# Side-chain requirements for a minibinder against D,D-heptose 1,7-bisphosphate phosphatase

The target was D,D-heptose 1,7-bisphosphate phosphatase from the Bacteroidota/Chlorobiota group.

Target sequence: MNKCFFFDRDGIVNTRKYDGYIKSYDEFEFIPEFLEIFKLTEKLGFLKIVITNQQGIGKGLMTEEELNTIHKLMQFNLYQKLGFSFDDIYYCPDLADSGSKTRKPEPGMLLEAIEKWNIDNNESYFIGDSESDALAGQRAGIKTILIGDFTKNKATFVFSNFTELINNFDKVIRE

Starting binder sequence: QEEILRYMIEILEKMLQKLKKRRKDGDFNKGDTGFNDDKHTADIIEILEIIIEILLDEYFEERNR

A model of the two together, with the target as the first chain:
């Protein structure tokens, strides 16, 4: 079985676009601290997989092809910077109010990745910046890390910012 | 081969960024064809996006061999 670090994309991998959706790669900026976490997970032998809600597609504001190009360029640029990239990418185009079984906080994308990659839930983590990430991870039976202003009971681990997580990363991996 | 593809992708991505910036800023040649210059720039951007997609697919195929 494989251990995996799952990542929300917006607000974790890349800087959030405050007034909309990232619709082209020129709007995509890596969060520098994400790159540090990403290197740590590679060194420790984790699979690295993106789990992202992308309702801009369901709203008709962008196409799946445009999103796929963003993700190919993300992967290309990660590989140029670091020599490795994400192992897989899952996205959900569904609208928030559509009753989707795939959109976070539903665990559908996580469960699909766990089956595809033969992932050990007990050795795996999901990092996000919203309660829907933590709930999706909990429903998938994996440990959760929330970055932001949350009470400690909202996830397995809660940190105010990426720097706090980086400084405590060894504790997180030990439990 | 992989290194040539990488170089081509990097150059074309930079060209794409410059064209998108010019279009956003409205920096076109002065004259009666200003609208047509924007349309030609949009057409070039679309073509570059297609070429970059093809090169990215080939790049990842070469890396996985």
């Amino acid at each position: 079985m494989n251990k995996c670090f799952f990542f929300d994309r917006d607000g974790i991998v890349n800087t959030r676009k405050y007034d909309g959706y990232i619709k082209s790669y020129d709007e995509f900026e890596f969060i520098p601290e994400f790159l540090e976490i990403f290197k740590l997970t590679e060194k420790l032998g984790f699979l690295k997989i993106v789990i992202t809600n992308q309702q801009g597609i369901g709203k008709g504001l962008m196409t799946e092809e445009e999103l796929n190009t963003i993700h190919k360029l993300m992967q290309f640029n990660l590989y140029q910077k670091l020599g490795f990239s994400f192992d897989d990418i899952y996205y959900c185009p569904d609208l928030a109010d559509s009753g989707s079984k795939t959109r976070k906080p539903e665990p559908g994308m996580l469960l699909e990745a766990i089956e595809k990659w033969n992932i050990d839930n007990n050795e795996s983590y999901f990092i996000g910046d919203s309660e829907s990430d933590a709930l999706a991870g909990q429903r998938a039976g994996i440990k959760t890390i929330l970055i932001g202003d949350f009470t400690k009971n909202k996830a397995t681990f809660v940190f105010s910012n990426f720097t706090e997580l980086i400084n405590n990363f060894d504790k997180v991996i030990r439990e | 081969q992989e290194e040539i593809l990488r170089y081509m992708i990097e150059i074309l991505e930079k060209m794409l960024q410059k064209l998108k910036k010019r279009r956003k800023d409205g920096d076109f040649n002065k004259g009666d064809t200003g609208f047509n210059d924007d349309k030609h720039t949009a057409d070039i951007i679309e073509i570059l996006e297609i070429i970059i997609e093809i090169l990215l697919d080939e790049y990842f195929e070469e890396r996985n061999r």

All structures and binding outcomes below were computed, and none has been checked by experiment.

## The binder's first helix

The first step was I9M, in the binder's first helix. The starting design could not be placed reliably on the target, so Ile9 had no assignable partners. The model indicated that I9M weakened the interface. The methionine variant could not be placed reliably either, leaving no contacts to explain the difference, and the starting design remained the template, the sequence on which the next change was made.

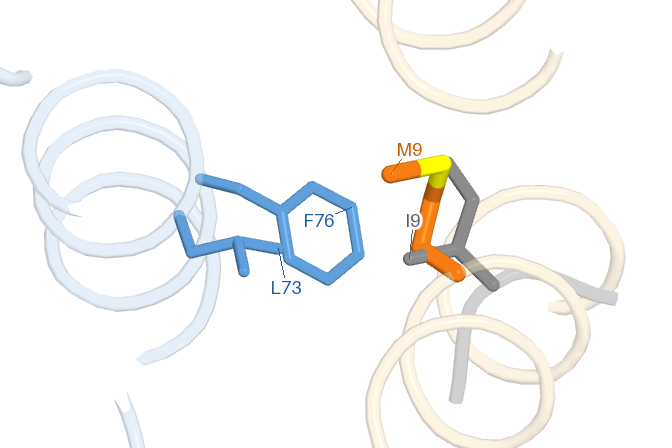
The I9M change with target Leu73 and Phe76, showing the old side chain in gray, the new one in orange and the target's residues in blue. Throughout, dashed lines are the polar contacts of just the one model drawn; the text counts only contacts that most of the models share.

Q17A shortened Gln17, a residue in the same helix whose partners were likewise unknown. Against the target, this variant was predicted to perform better than the template. The binder now had a defined position, in which Ala17 only grazed target Asp26. So light a contact hardly explains the gain, but alanine favors helices, and removing a longer side chain may have let the binder settle closer. Q17A was carried forward.

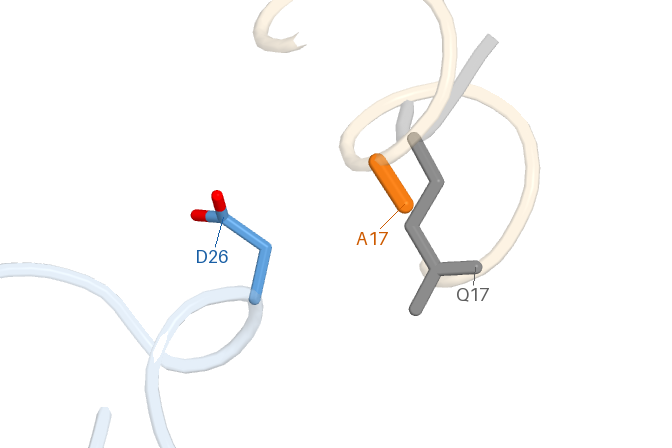
The Q17A change with target Asp26.

## The second helix and the surface from Thr69 to Gln80

E53N altered binder Glu53, which formed a hydrogen bond with target Thr69 and a salt bridge with target Lys72. The predicted affinity came out far ahead of the template's. Asn53 hydrogen-bonded to both residues and also rested against Thr69. A shorter, neutral amide probably fitted this polar spot more closely than glutamate and cost less to strip of water, outweighing the lost charge pair. E53N joined Q17A in the template.

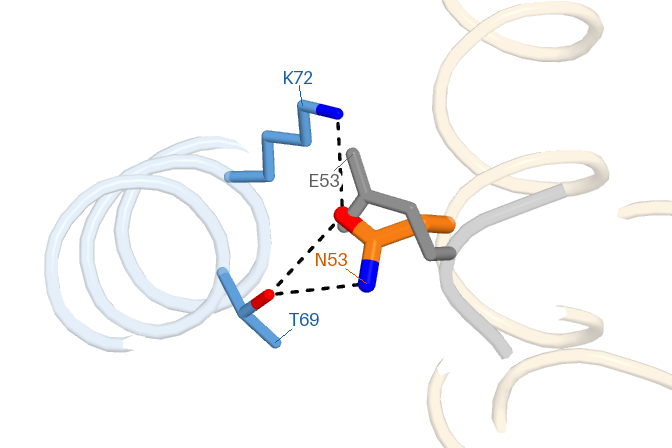
The E53N change with target Thr69 and Lys72.

F60N replaced binder Phe60, whose ring lay against target Lys72, Gln75 and Phe76. Binding was predicted to worsen. Asn60 made no lasting contact with the target, which suggested that this site needed a broad nonpolar side chain to cover the target's ring and the carbon stems of its neighbors. Phe60 was retained.

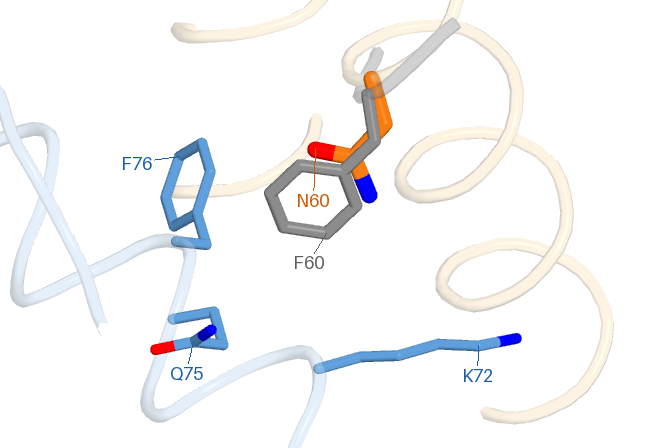
The F60N change with target Lys72, Gln75 and Phe76.

Y59W enlarged the adjacent binder residue, Tyr59, which leaned on target Phe76 and hydrogen-bonded to Gln80. With tryptophan swapped in, the binder was expected to bind about as well as the template. Trp59 stayed on Phe76 and reached target Tyr79, but the bond to Gln80 disappeared. Added aromatic contact may have offset the missing polar one, and the template kept Tyr59.

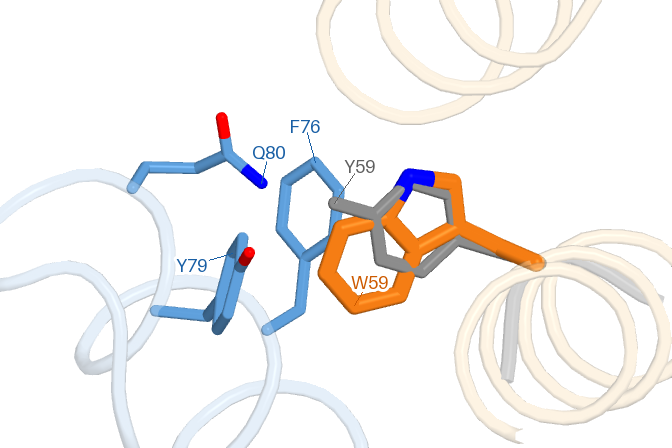
The Y59W change with target Phe76, Tyr79 and Gln80.

E49G removed the side chain of binder Glu49, which merely brushed target Thr69. According to the model, the change weakened the interface. Gly49 had no persistent partner, and the distant salt bridge between binder Lys24 and target Asp26 was also lost. Since glycine destabilizes helices, the cost may have come from a looser second helix and a shifted binder more than from the faint contact itself. The change was discarded.

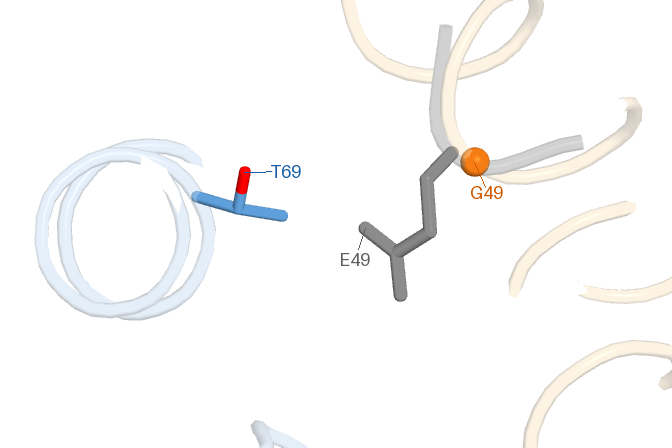
The E49G change with target Thr69.

## The edges and center of the binding face

K20Y returned to the first helix, where binder Lys20 lay against target Ser24, a loop residue, and Asp26, in the short helix that follows it. The variant was predicted to perform better than the template. Tyr20 touched the same residues, and binder Lys24 gained packing against target Glu27, while binder Asn53 stopped packing against Thr69 and binder Phe60 against Lys72. A flat, rigid ring plausibly covered this edge better than a flexible lysine, although the shifts elsewhere made the cause hard to isolate. K20Y was added to the template.

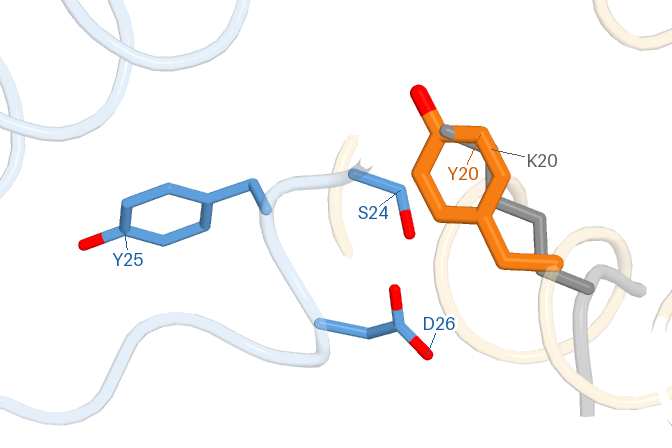
The K20Y change with target Ser24, Tyr25 and Asp26.

E2Q neutralized Glu2, near the binder's amino terminus, which made only glancing contact with target Tyr79. The computed affinity came out about even with the template's. Gln2 had no regular contact with the target, so this peripheral position appeared to contribute little with or without its charge. Glu2 stayed in place.

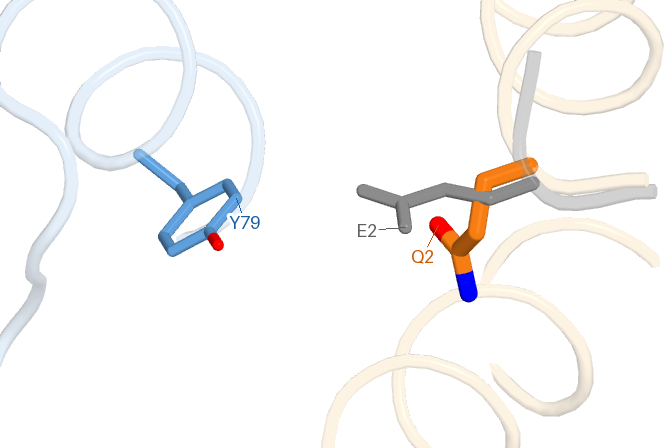
The E2Q change with target Tyr79.

L56F concerned the middle of the second helix, where binder Leu56 nestled among target Lys72, Leu73 and Phe76. Here predicted binding worsened sharply. Phe56 touched the same residues, and binder Glu49 came to rest on target Thr69, but binder Glu13 lost its packing against target Tyr25. The larger, stiffer ring probably overfilled a space that suited leucine and pushed the first helix out of position. Leu56 was kept.

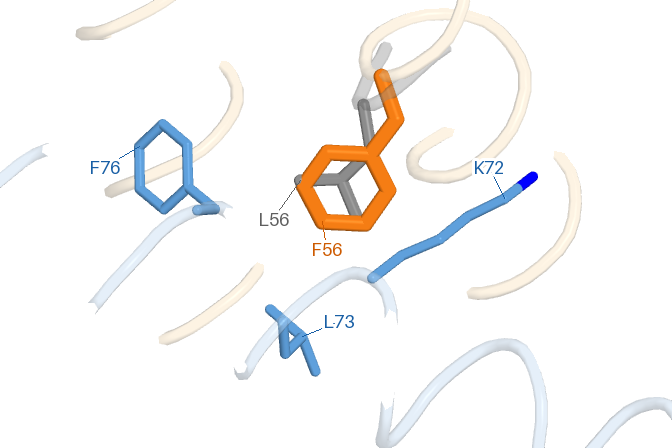
The L56F change with target Lys72, Leu73 and Phe76.

## The charged contacts and their neighbors

Y20I put a branched aliphatic residue in place of binder Tyr20, which spanned target Ser24 and Asp26. The swap gave a binder predicted to be weaker than the template. Ile20 kept the contact with Asp26 but not with Ser24. Hydrophobicity alone thus seemed insufficient on this polar edge, where reach and shape were likely to matter, and Tyr20 remained.

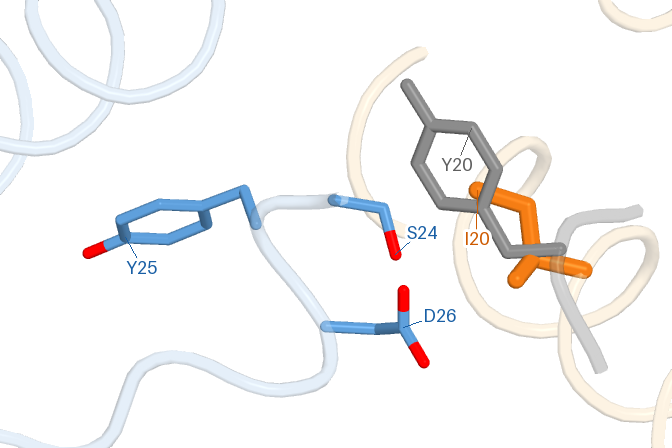
The Y20I change with target Ser24, Tyr25 and Asp26.

K24L changed binder Lys24, which formed salt bridges with target Asp26 and Glu27 and lay along the latter. In the model, K24L weakened the interface. Leu24 found no stable partner on the target. A short, nonpolar side chain cannot pair with carboxylates, so the loss was most simply attributed to the missing salt bridges. The template retained Lys24.

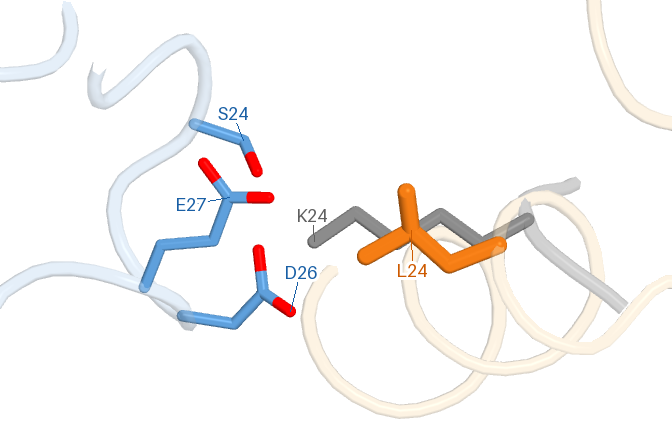
The K24L change with target Ser24, Asp26 and Glu27.

D57E lengthened binder Asp57, the second-helix residue that formed a salt bridge with target Lys72. Against the target, the variant was expected to perform worse than the template. Glu57 preserved the bridge and even added packing against Lys72, so the contacts did not account for the result. The extra methylene may have made the pairing more strained or more costly to hold still. Asp57 was left as it was.

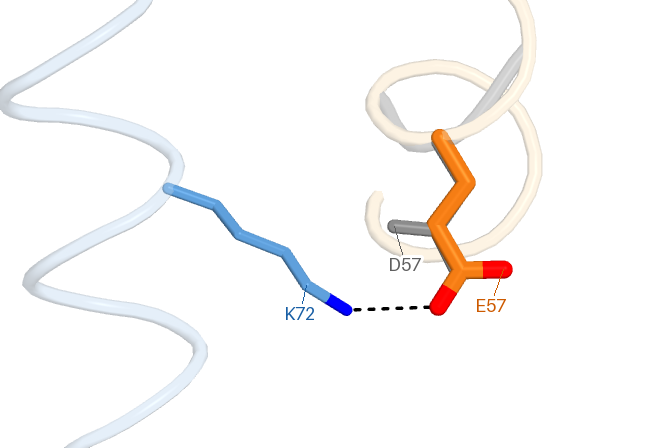
The D57E change with target Lys72.

K24R offered a different positive group in place of binder Lys24, the partner of target Asp26 and Glu27. Its predicted affinity was roughly level with the template's. Arg24 bridged to Asp26 but no longer engaged Glu27, while binder Ile52 gained contact with target Leu73. Taken with the leucine variant, this suggested that a long, positive side chain mattered more than its exact form. Lys24 stayed in the template.

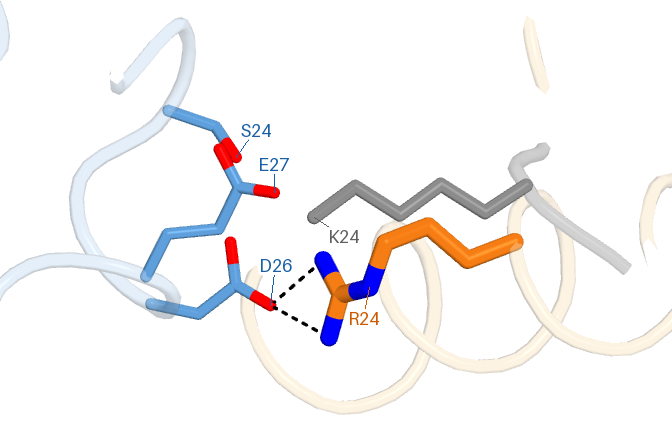
The K24R change with target Ser24, Asp26 and Glu27.

Y20R introduced a charge where the ring of binder Tyr20 covered target Ser24 and Asp26. Binding was predicted to hold. Arg20 touched both residues and added a salt bridge to Asp26. Elsewhere, binder Ile52, Asn53 and Phe60 gained packing against target Leu73, Thr69 and Lys72, respectively, while binder Lys24 lost its packing against Glu27 and binder Tyr59 against Tyr79.

Arginine and tyrosine both carry a flat group well away from the backbone, a feature that lysine and isoleucine lack. That shape may explain the results at position 20 better than charge does. With no clear advantage for arginine, Tyr20 was retained.

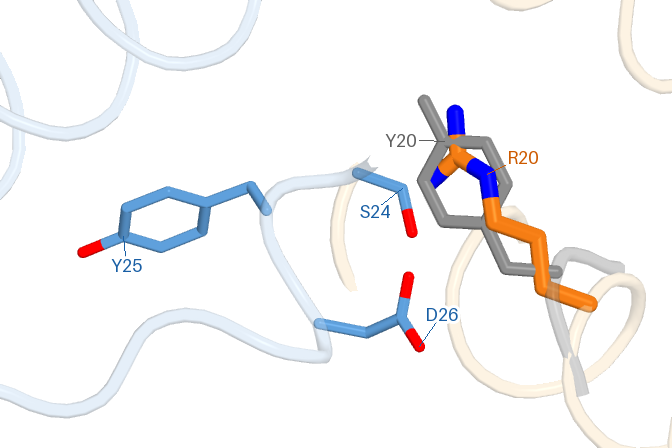
The Y20R change with target Ser24, Tyr25 and Asp26.

R23Q removed the charge of binder Arg23, which only skimmed target Ser24. With glutamine in its place, the binder was predicted to bind much like the template. Gln23 made no sustained contact, and binder Asn53 regained packing against target Thr69. Position 23 seemed to lie outside the working interface, despite its closeness to the acidic patch, and the change was not adopted.

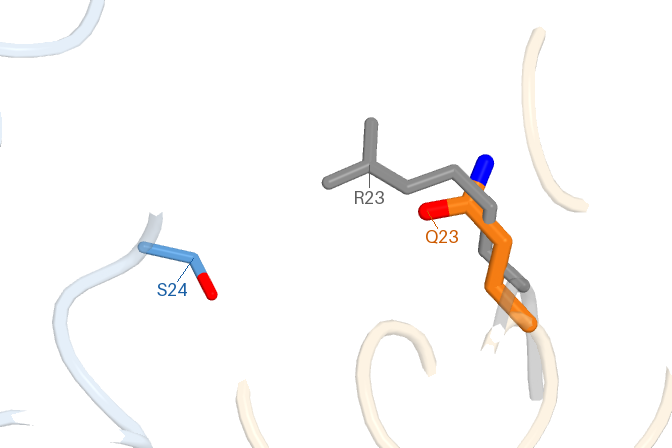
The R23Q change with target Ser24.

## The second helix opposite Thr69, Lys72 and Tyr79

N53L substituted a nonpolar residue of similar size for binder Asn53, which hydrogen-bonded to target Thr69 and Lys72. The model indicated that this greatly weakened the interface. Leu53 pressed against both residues but could not hydrogen-bond to them, probably leaving their polar groups covered and unsatisfied. Together with the earlier glutamate, the result pointed to a need for a side chain that was both compact and polar. Asn53 was kept.

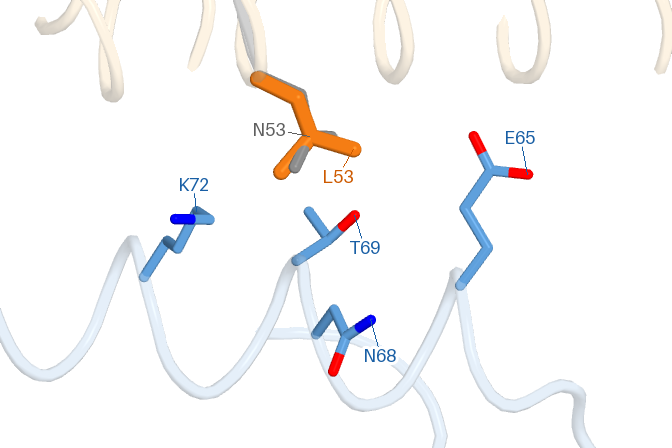
The N53L change with target Glu65, Asn68, Thr69 and Lys72.

R63V altered Arg63, near the binder's carboxyl terminus, which lay against target Tyr79 and hydrogen-bonded to it. The variant was predicted to perform better than the template. Val63 kept the packing without the hydrogen bond, and binder Phe60 now reached Tyr79 as well. A compact nonpolar residue may have let these side chains close around the target's ring, whereas the exposed hydrogen bond had probably been worth little. R63V was carried forward.

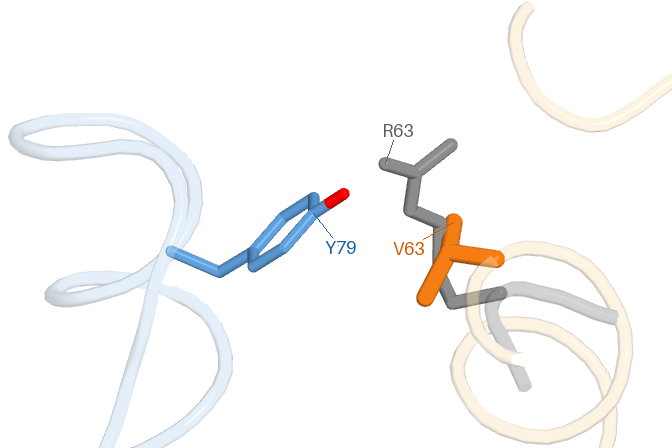
The R63V change with target Tyr79.

## The resulting interface

The best design overall was Q17A/K20Y/E53N/R63V. It had a confidently modelled interface and was predicted to bind far better than the starting design.

Final binder sequence: QEEILRYMIEILEKMLAKLYKRRKDGDFNKGDTGFNDDKHTADIIEILEIIINILLDEYFEEVNR

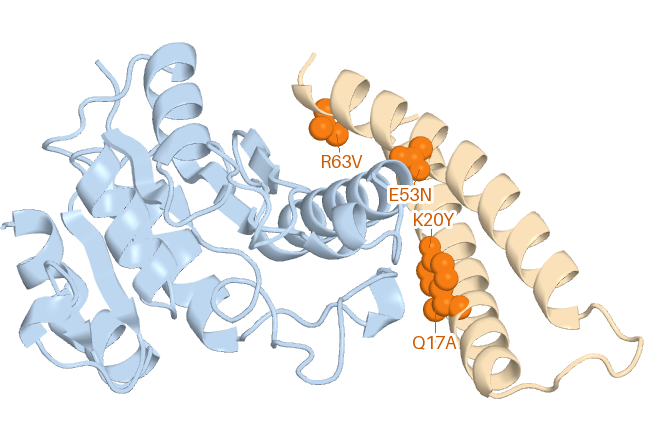
The whole final complex, with the target in pale blue, the binder in pale orange and the side chains that differ from the start as orange spheres.

The predictions favored a largely nonpolar center built around target Leu73, Phe76 and Tyr79. On the binder's second helix, this meant leucine at position 56, an aromatic ring at 59 (tyrosine or tryptophan), phenylalanine at 60 and a compact valine at 63. From the first helix, Arg6, Ile9 and Glu10 also covered target Phe76, while Glu13 lay against target Tyr25 and Leu73 and hydrogen-bonded to Asn77. Of these first-helix residues only Ile9 was varied, and that was before the binder had a defined position.

On either side of this center, the predictions favored closely fitted polar contacts. Target Thr69 and Lys72 were best served by a short amide at binder position 53, with aspartate at 57 pairing with the lysine. The target's Ser24, Asp26 and Glu27 called for a long side chain with a flat end at binder position 20 and a positive one at 24, with a small alanine nearby at 17. Binder positions 2 and 23 tolerated glutamine. Binder Glu49 rested on target Thr69 but sat near the like charge of Glu66, so it may not have been ideal despite outperforming glycine.

The changes to avoid, by the same predictions, were above all a bulky ring at binder position 56 and a nonpolar residue at 53. Smaller penalties followed methionine at 9, isoleucine at 20, leucine at 24, glycine at 49, the longer acid at 57 and a small polar residue at 60.